A nanobody against a Streptomyces protein of peptidase inhibitor family I36

The target, a family I36 peptidase inhibitor or possibly one domain of it, reads: MNTRRLLRAAAAAGIVVSAVAMGTGSAGAAEKDGWLTSGEFGLFCFQNQGNSVFDLYLHDDNFSNDYFKGSQSCAGHTTNDWTESYLNLDTYEWSVHTDSNGNGTDGFIPAGYRGDASSNFRNTISSAYLN

The starting nanobody reads: QVQLQQSGGGLVQAGGSLRLSCAASGRTDSINFTGWFRQAPGKEREFVGGISGSSGRTLYADSVRGRFTISRDDAKATVYLQMNSLKPEDTAVYYCATLSVPGEVRHPSNYDIWGQGTQVTVSS

Folding the sequences together gives this model.
Amino acid sequence: MNTRRLLRAAAAAGIVVSAVAMGTGSAGAAEKDGWLTSGEFGLFCFQNQGNSVFDLYLHDDNFSNDYFKGSQSCAGHTTNDWTESYLNLDTYEWSVHTDSNGNGTDGFIPAGYRGDASSNFRNTISSAYLN
Amino acid sequence: QVQLQQSGGGLVQAGGSLRLSCAASGRTDSINFTGWFRQAPGKEREFVGGISGSSGRTLYADSVRGRFTISRDDAKATVYLQMNSLKPEDTAVYYCATLSVPGEVRHPSNYDIWGQGTQVTVSS
């Protein structure tokens, strides 16, 4: 079990743990708003971190239900199979996958990584997970 | 640049064990993922498993899950493939390879640098 995923889900939900007062809101409450902030993993629809960003704090099992936000040209398009570059502002590695639910093939995006998706991975990503 | 030196391998009876080593030198801080592949005569290279350079997360092909274990020694820049409960169908040349730019880890064409190969033969 990945304790980091569990703690993030609790923090994003605003769950107060009585033994430890964890009731402060976290930066993750702003995910999927089209604005990449510190602590989030960004998936961009153009190369070189261009145009719209799909910004993640929690893992996402299925990109087909998610859409780019904001006012740039990819806004309103599904994020599924629409990623061309990454910016990982998280302190942890994220994995990306070509099918929903972490299936298909795998790729590993280190903390702090900024770069284009490789040609084999470009426009194929359907799910992503905090590692 | 990264260079890979493989060691281990050989002949073993079915049910036996072997450990393969893949020692990296050069710019080892640039390694995104280290993969193990195998190739039996007349077949294409197939993914066996691998380990992420930054997180240490491991992956395994279904055919070896539960029998093979991948680990690393960061001080030696070496990745190991521990093969247990070996079967005749595991007979192949085993290769380690490294990927420097994030990409699909299961496809051999995405890997930049390859080890020289190590024969593993499992007799019945």

The site includes the target's strand residues Glu93, Asp106 to Ile109 and Tyr113, and loop residues such as Thr105, Ser118, Asn120 and Phe121. The nanobody approaches with all three binding loops, CDR1 to CDR3, and its numbering is simply sequential. Every structure and outcome here is a computed prediction, and none is measured. Each candidate is made from the incumbent, the best design so far, and compared with it. Changes are always in the binder.

What does Glu104Asp/Asn110Ser do to the predicted interaction? It tightens it, and this candidate becomes the incumbent. In CDR3, Glu104 rests against the target's Thr105, Asn120 and Phe121. Aspartate, one carbon shorter, keeps that packing and adds hydrogen bonds to Thr105 and Asn120. Ser110 gives up the asparagine's hydrogen bond to target Asn120, and binder Ser55 loses a backbone hydrogen bond to target Glu93. A better placed carboxylate may outweigh these losses, though the two changes cannot be separated.

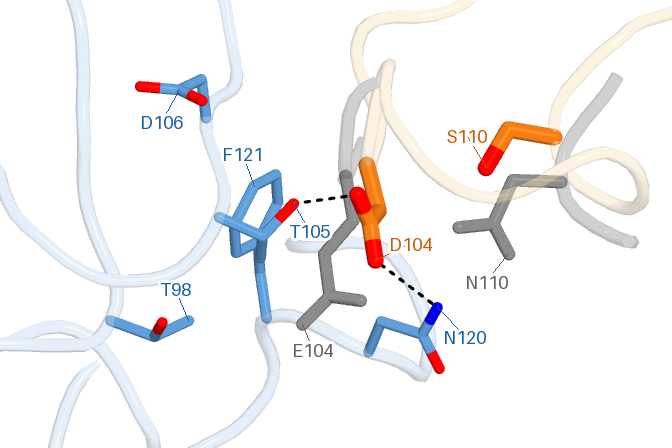
Glu104Asp/Asn110Ser near target Thr105, Asn120 and Phe121, with old side chains gray, new ones orange and target residues blue. Only one of the repeated predictions is pictured each time, with dashes for its possible hydrogen bonds; the text counts only contacts that most of the models share.

Is Ser52Thr/Val105Pro predicted to bind better than the incumbent, worse, or the same? Far worse, with no reliable placement on the target. Ser52 in CDR2 hydrogen-bonds to target Glu93 and touches Phe108, while Val105 in CDR3 makes a backbone-to-backbone hydrogen bond with target Asp106. Proline has no amide hydrogen and restricts the chain, so it could disrupt that pairing.

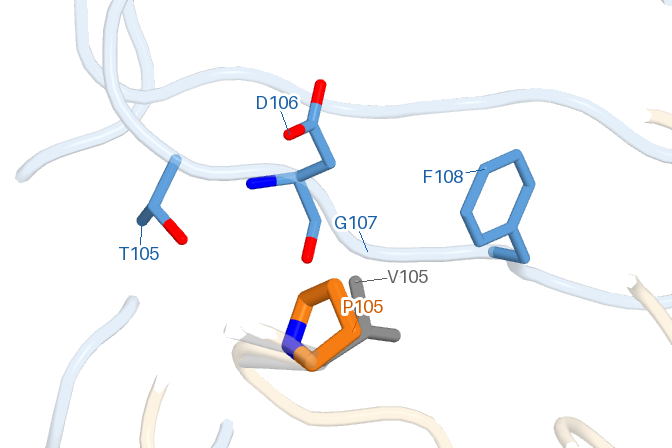
Val105Pro overlaid on the earlier pose, with target Thr105 to Phe108.

What does Ser52Thr/Leu59Ser do to predicted affinity? It reduces it greatly, and the complex becomes uncertain. Leu59 in CDR2 lies against target Asp106 and Phe108, and serine offers much less nonpolar surface. Threonine retains a hydroxyl at 52, but its extra methyl may fit poorly between target Glu93 and Phe108.

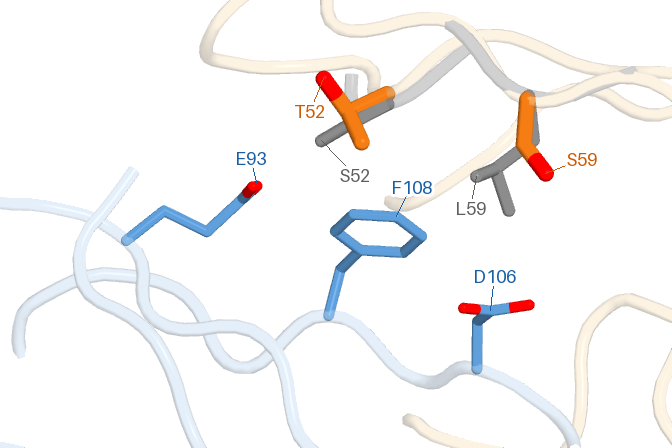
Ser52Thr/Leu59Ser overlaid on the earlier pose, with target Glu93, Asp106 and Phe108.

Does modelled binding survive Ser55Tyr/Asp104Ser intact? No, it weakens sharply, leaving no trustworthy arrangement to inspect. Ser55 in CDR2 hydrogen-bonds to target Glu93, and tyrosine would carry that hydroxyl much farther out. Serine at 104 may be too short to reach target Thr105 and Asn120 as aspartate does.

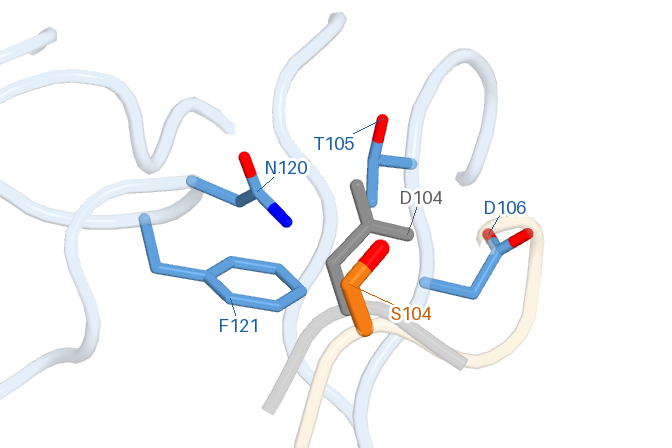
Asp104Ser with target Thr105, Asp106, Asn120 and Phe121.

How does Phe33Leu/Arg106His affect the computed interaction? It loosens it considerably. Leucine in CDR1 still touches target Phe108, though without an aromatic ring. In CDR3, the salt bridge from binder Arg106 to target Asp106 gives way to a hydrogen bond from the mostly neutral histidine. Binder Asn32 loses its hydrogen bond to the Phe108 backbone and meets target Pro110, while binder Leu59 comes off Asp106 and Val105 off Phe108. The grip on this strand appears to slacken.

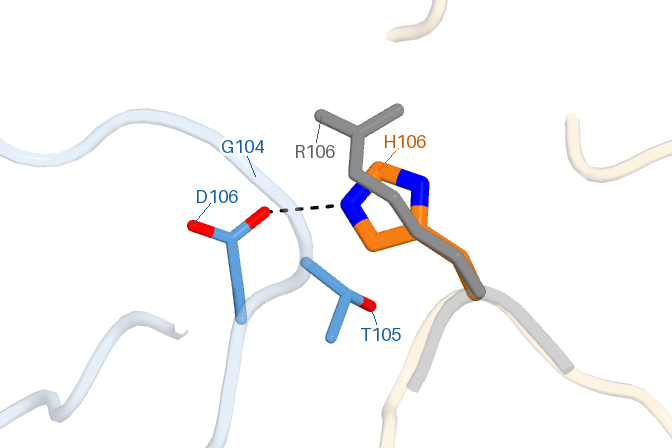
Arg106His with target Gly104, Thr105 and Asp106.

Does Asn32Trp/Gly103Ile come out better, worse or the same in predicted binding? Much worse, with no dependable docking. Tryptophan is unlikely to reproduce the hydrogen bond from CDR1's small Asn32 to the backbone of target Phe108. Gly103 in CDR3 only grazes target Asp106, Gly107, Ser118 and Phe121, and a branched, nonpolar side chain may suit that partly polar spot badly.

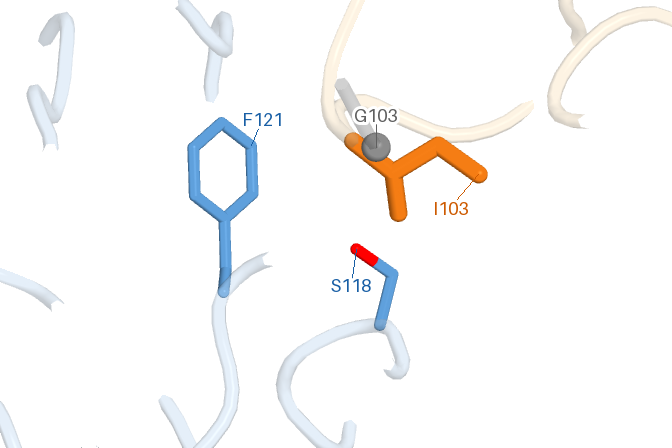
Gly103Ile overlaid on the earlier pose, with target Ser118 and Phe121.

What happens to expected affinity with Phe33Leu/Pro102Lys? It drops steeply, and the binder's position is unresolved. Pro102 in CDR3 sits against target Ile109 and Tyr113. Lysine would bring charge and flexibility to that hydrophobic patch, while leucine removes the ring that meets target Phe108.

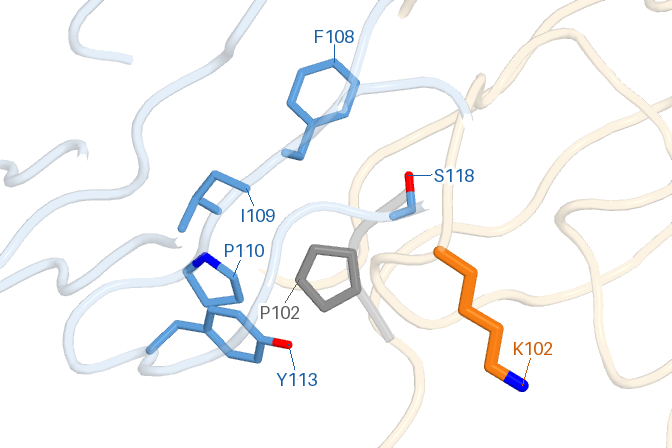
Pro102Lys overlaid on the earlier pose, with target Ile109, Pro110 and Tyr113.

Does predicted binding hold through Pro102Ser/Asp104Ser? No, it is far weaker, with no convincing complex. Serine is small and uncharged, yet it supplies neither proline's rigid ring against target Ile109 and Tyr113 nor aspartate's carboxylate beside target Thr105 and Asn120. Either loss could matter.

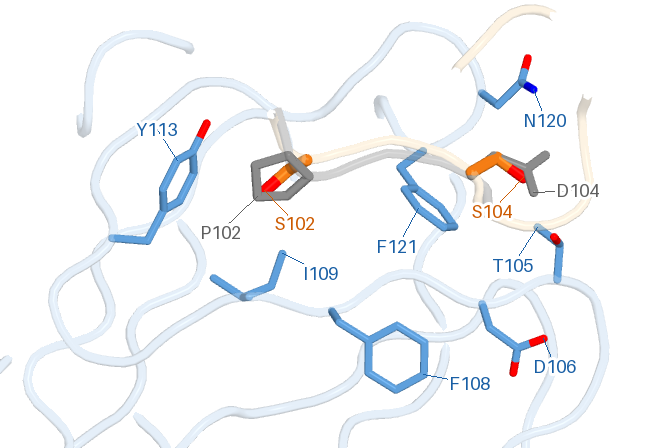
Pro102Ser/Asp104Ser overlaid on the earlier pose, with target Thr105, Ile109, Tyr113 and Asn120.

What does Phe33Leu/Ser55Asp do to the modelled interaction? It loosens it greatly, and no clear binding mode emerges. Aspartate replaces a hydrogen-bond donor to target Glu93 with a like charge, which probably repels. The aromatic contact with target Phe108 is also given up again, so the blame cannot be assigned.

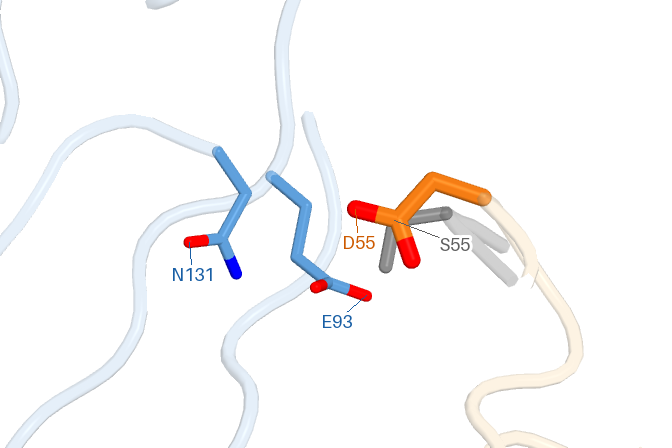
Ser55Asp overlaid on the earlier pose, with target Glu93 and Asn131.

Is Ser109Glu/Ser110Leu computed to bind better, worse or the same? Far worse, without a settled orientation. Neither CDR3 serine has a lasting contact with the target, so the contacts do not explain this result. An effect on the loop's shape is one possibility.

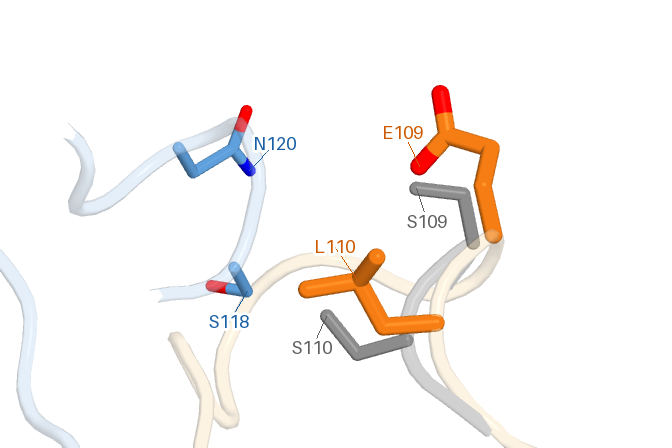
Ser109Glu/Ser110Leu overlaid on the earlier pose, with target Ser118 and Asn120.

What does Arg57Met/Gly103Asp do to predicted affinity? It raises it, and both changes pass into the new incumbent. Arg57 in CDR2 touches target Phe108 but lies near the like charge of target Arg5. Methionine removes that charge and packs against Phe108 and Asn131. Where Gly103 hardly made contact, aspartate hydrogen-bonds to target Ser118 and Asn120, although binder Asp104 lets go of Asn120. Less repulsion and new polar contacts may both contribute.

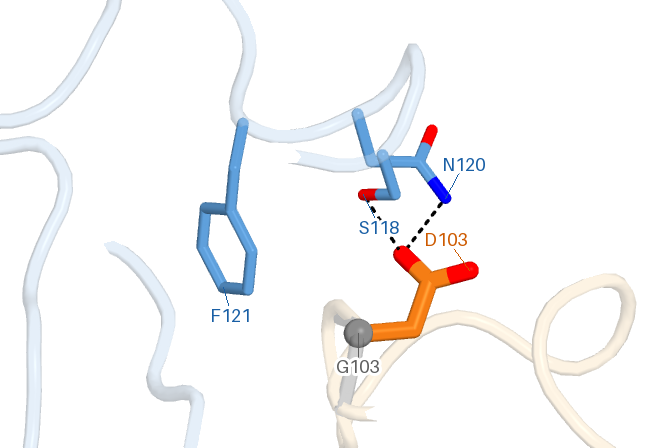
Gly103Asp with target Ser118, Asn120 and Phe121.

Does expected binding survive Ser55Lys/Asp103Thr? No, it weakens severely, and the placement is unreliable. Lysine might seem a natural partner for target Glu93, but it may be too long for a spot where serine already reaches. Threonine meanwhile removes the carboxylate that engages target Ser118 and Asn120.

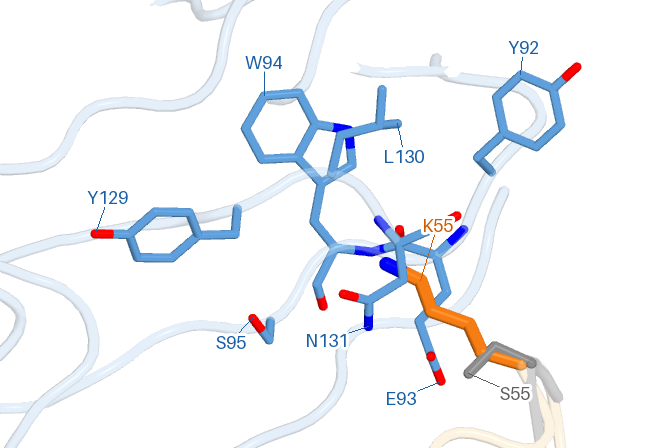
Ser55Lys overlaid on the earlier pose, with target Tyr92 to Ser95 and Asn131.

How does the predicted interaction respond to Ser55Gln/Asp103Tyr? It loosens greatly, with no credible fit to the target. Both new side chains can form hydrogen bonds, but both are larger than those they replace. They may overshoot the target's Glu93 on one side and its Ser118 and Asn120 on the other.

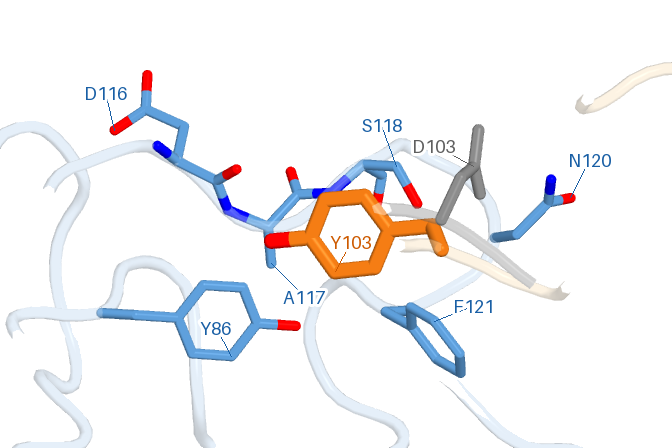
Asp103Tyr overlaid on the earlier pose, with target Tyr86, Ser118, Asn120 and Phe121.

Is Asn32Met/Asp103Thr better, worse or the same for modelled binding? Much worse. Met32 trades the hydrogen bond to the target's Phe108 backbone for packing on Pro110 and Tyr113. Thr103 only brushes the target, and the aspartate's hydrogen bonds to Ser118 and Asn120 are gone. Binder Asp104 regains target Asn120, Ser54 touches target Pro110, and Pro102 leaves target Ile109 and meets Tyr86. These new contacts apparently cannot repay the lost ones.

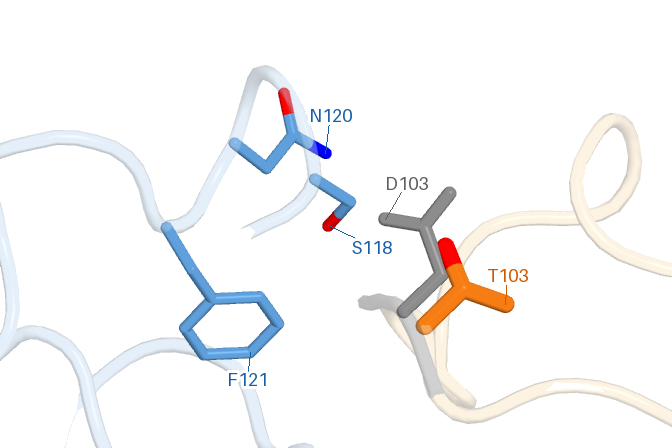
Asp103Thr with target Ser118, Asn120 and Phe121.

What does Ser52Phe/Pro102Ala do to computed affinity? It lowers it sharply, leaving the complex ill defined. Phenylalanine cannot make serine's hydrogen bond to target Glu93 and may crowd Phe108. Alanine is nonpolar, but has less surface and rigidity than proline to offer target Ile109 and Tyr113.

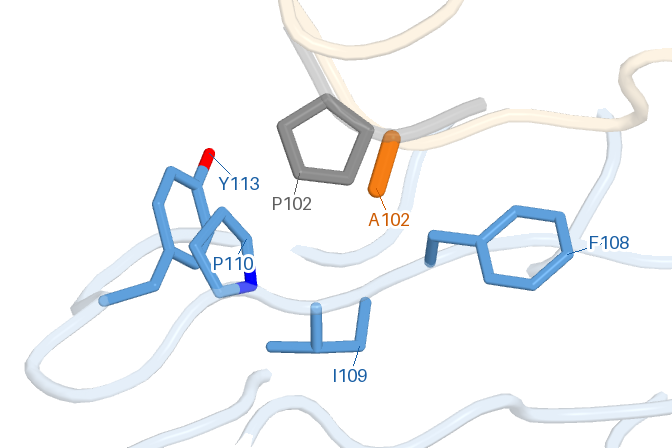
Pro102Ala overlaid on the earlier pose, with target Phe108, Ile109, Pro110 and Tyr113.

The best design overall carries Arg57Met/Gly103Asp/Glu104Asp/Asn110Ser. It is predicted to bind far better than the start, with a confidently modelled interface.

Its sequence is: QVQLQQSGGGLVQAGGSLRLSCAASGRTDSINFTGWFRQAPGKEREFVGGISGSSGMTLYADSVRGRFTISRDDAKATVYLQMNSLKPEDTAVYYCATLSVPDDVRHPSSYDIWGQGTQVTVSS

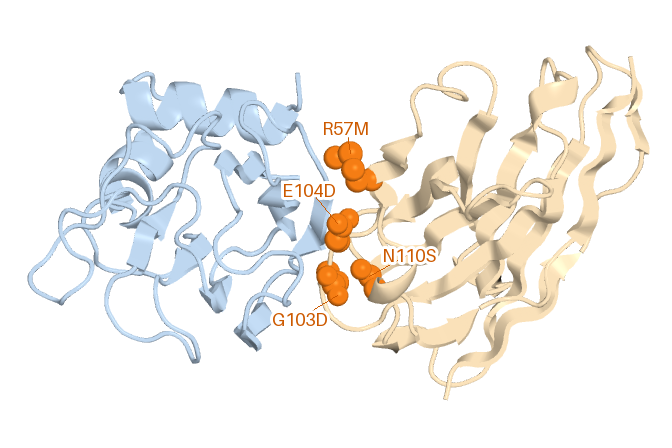
The final complex, with the target pale blue, the binder pale orange and the changed side chains as orange spheres.

So what does this target want? Since every candidate carries two changes, each single preference is an inference. Around target Phe108, the predictions favor nonpolar packing from binder Phe33, Met57, Leu59 and Val105, with Asn32 bonding to the target's backbone. Target Asp106 pairs with the backbone of binder Val105 and the positive charge of binder Arg106. Target Glu93 suits the small hydroxyls of Ser52 and Ser55, and target Ile109 and Tyr113 suit the ring of Pro102. The target's Thr105, Ser118 and Asn120 are best met by short carboxylates at binder positions 103 and 104.

The predictions argue against enlarging the CDR2 serines, placing like charges near target Glu93 or Arg5, putting proline at binder position 105, and trading hydrogen bonds for bulk. They also advise care at binder positions 109 and 110, where a pair of changes can be costly even though neither serine holds the target.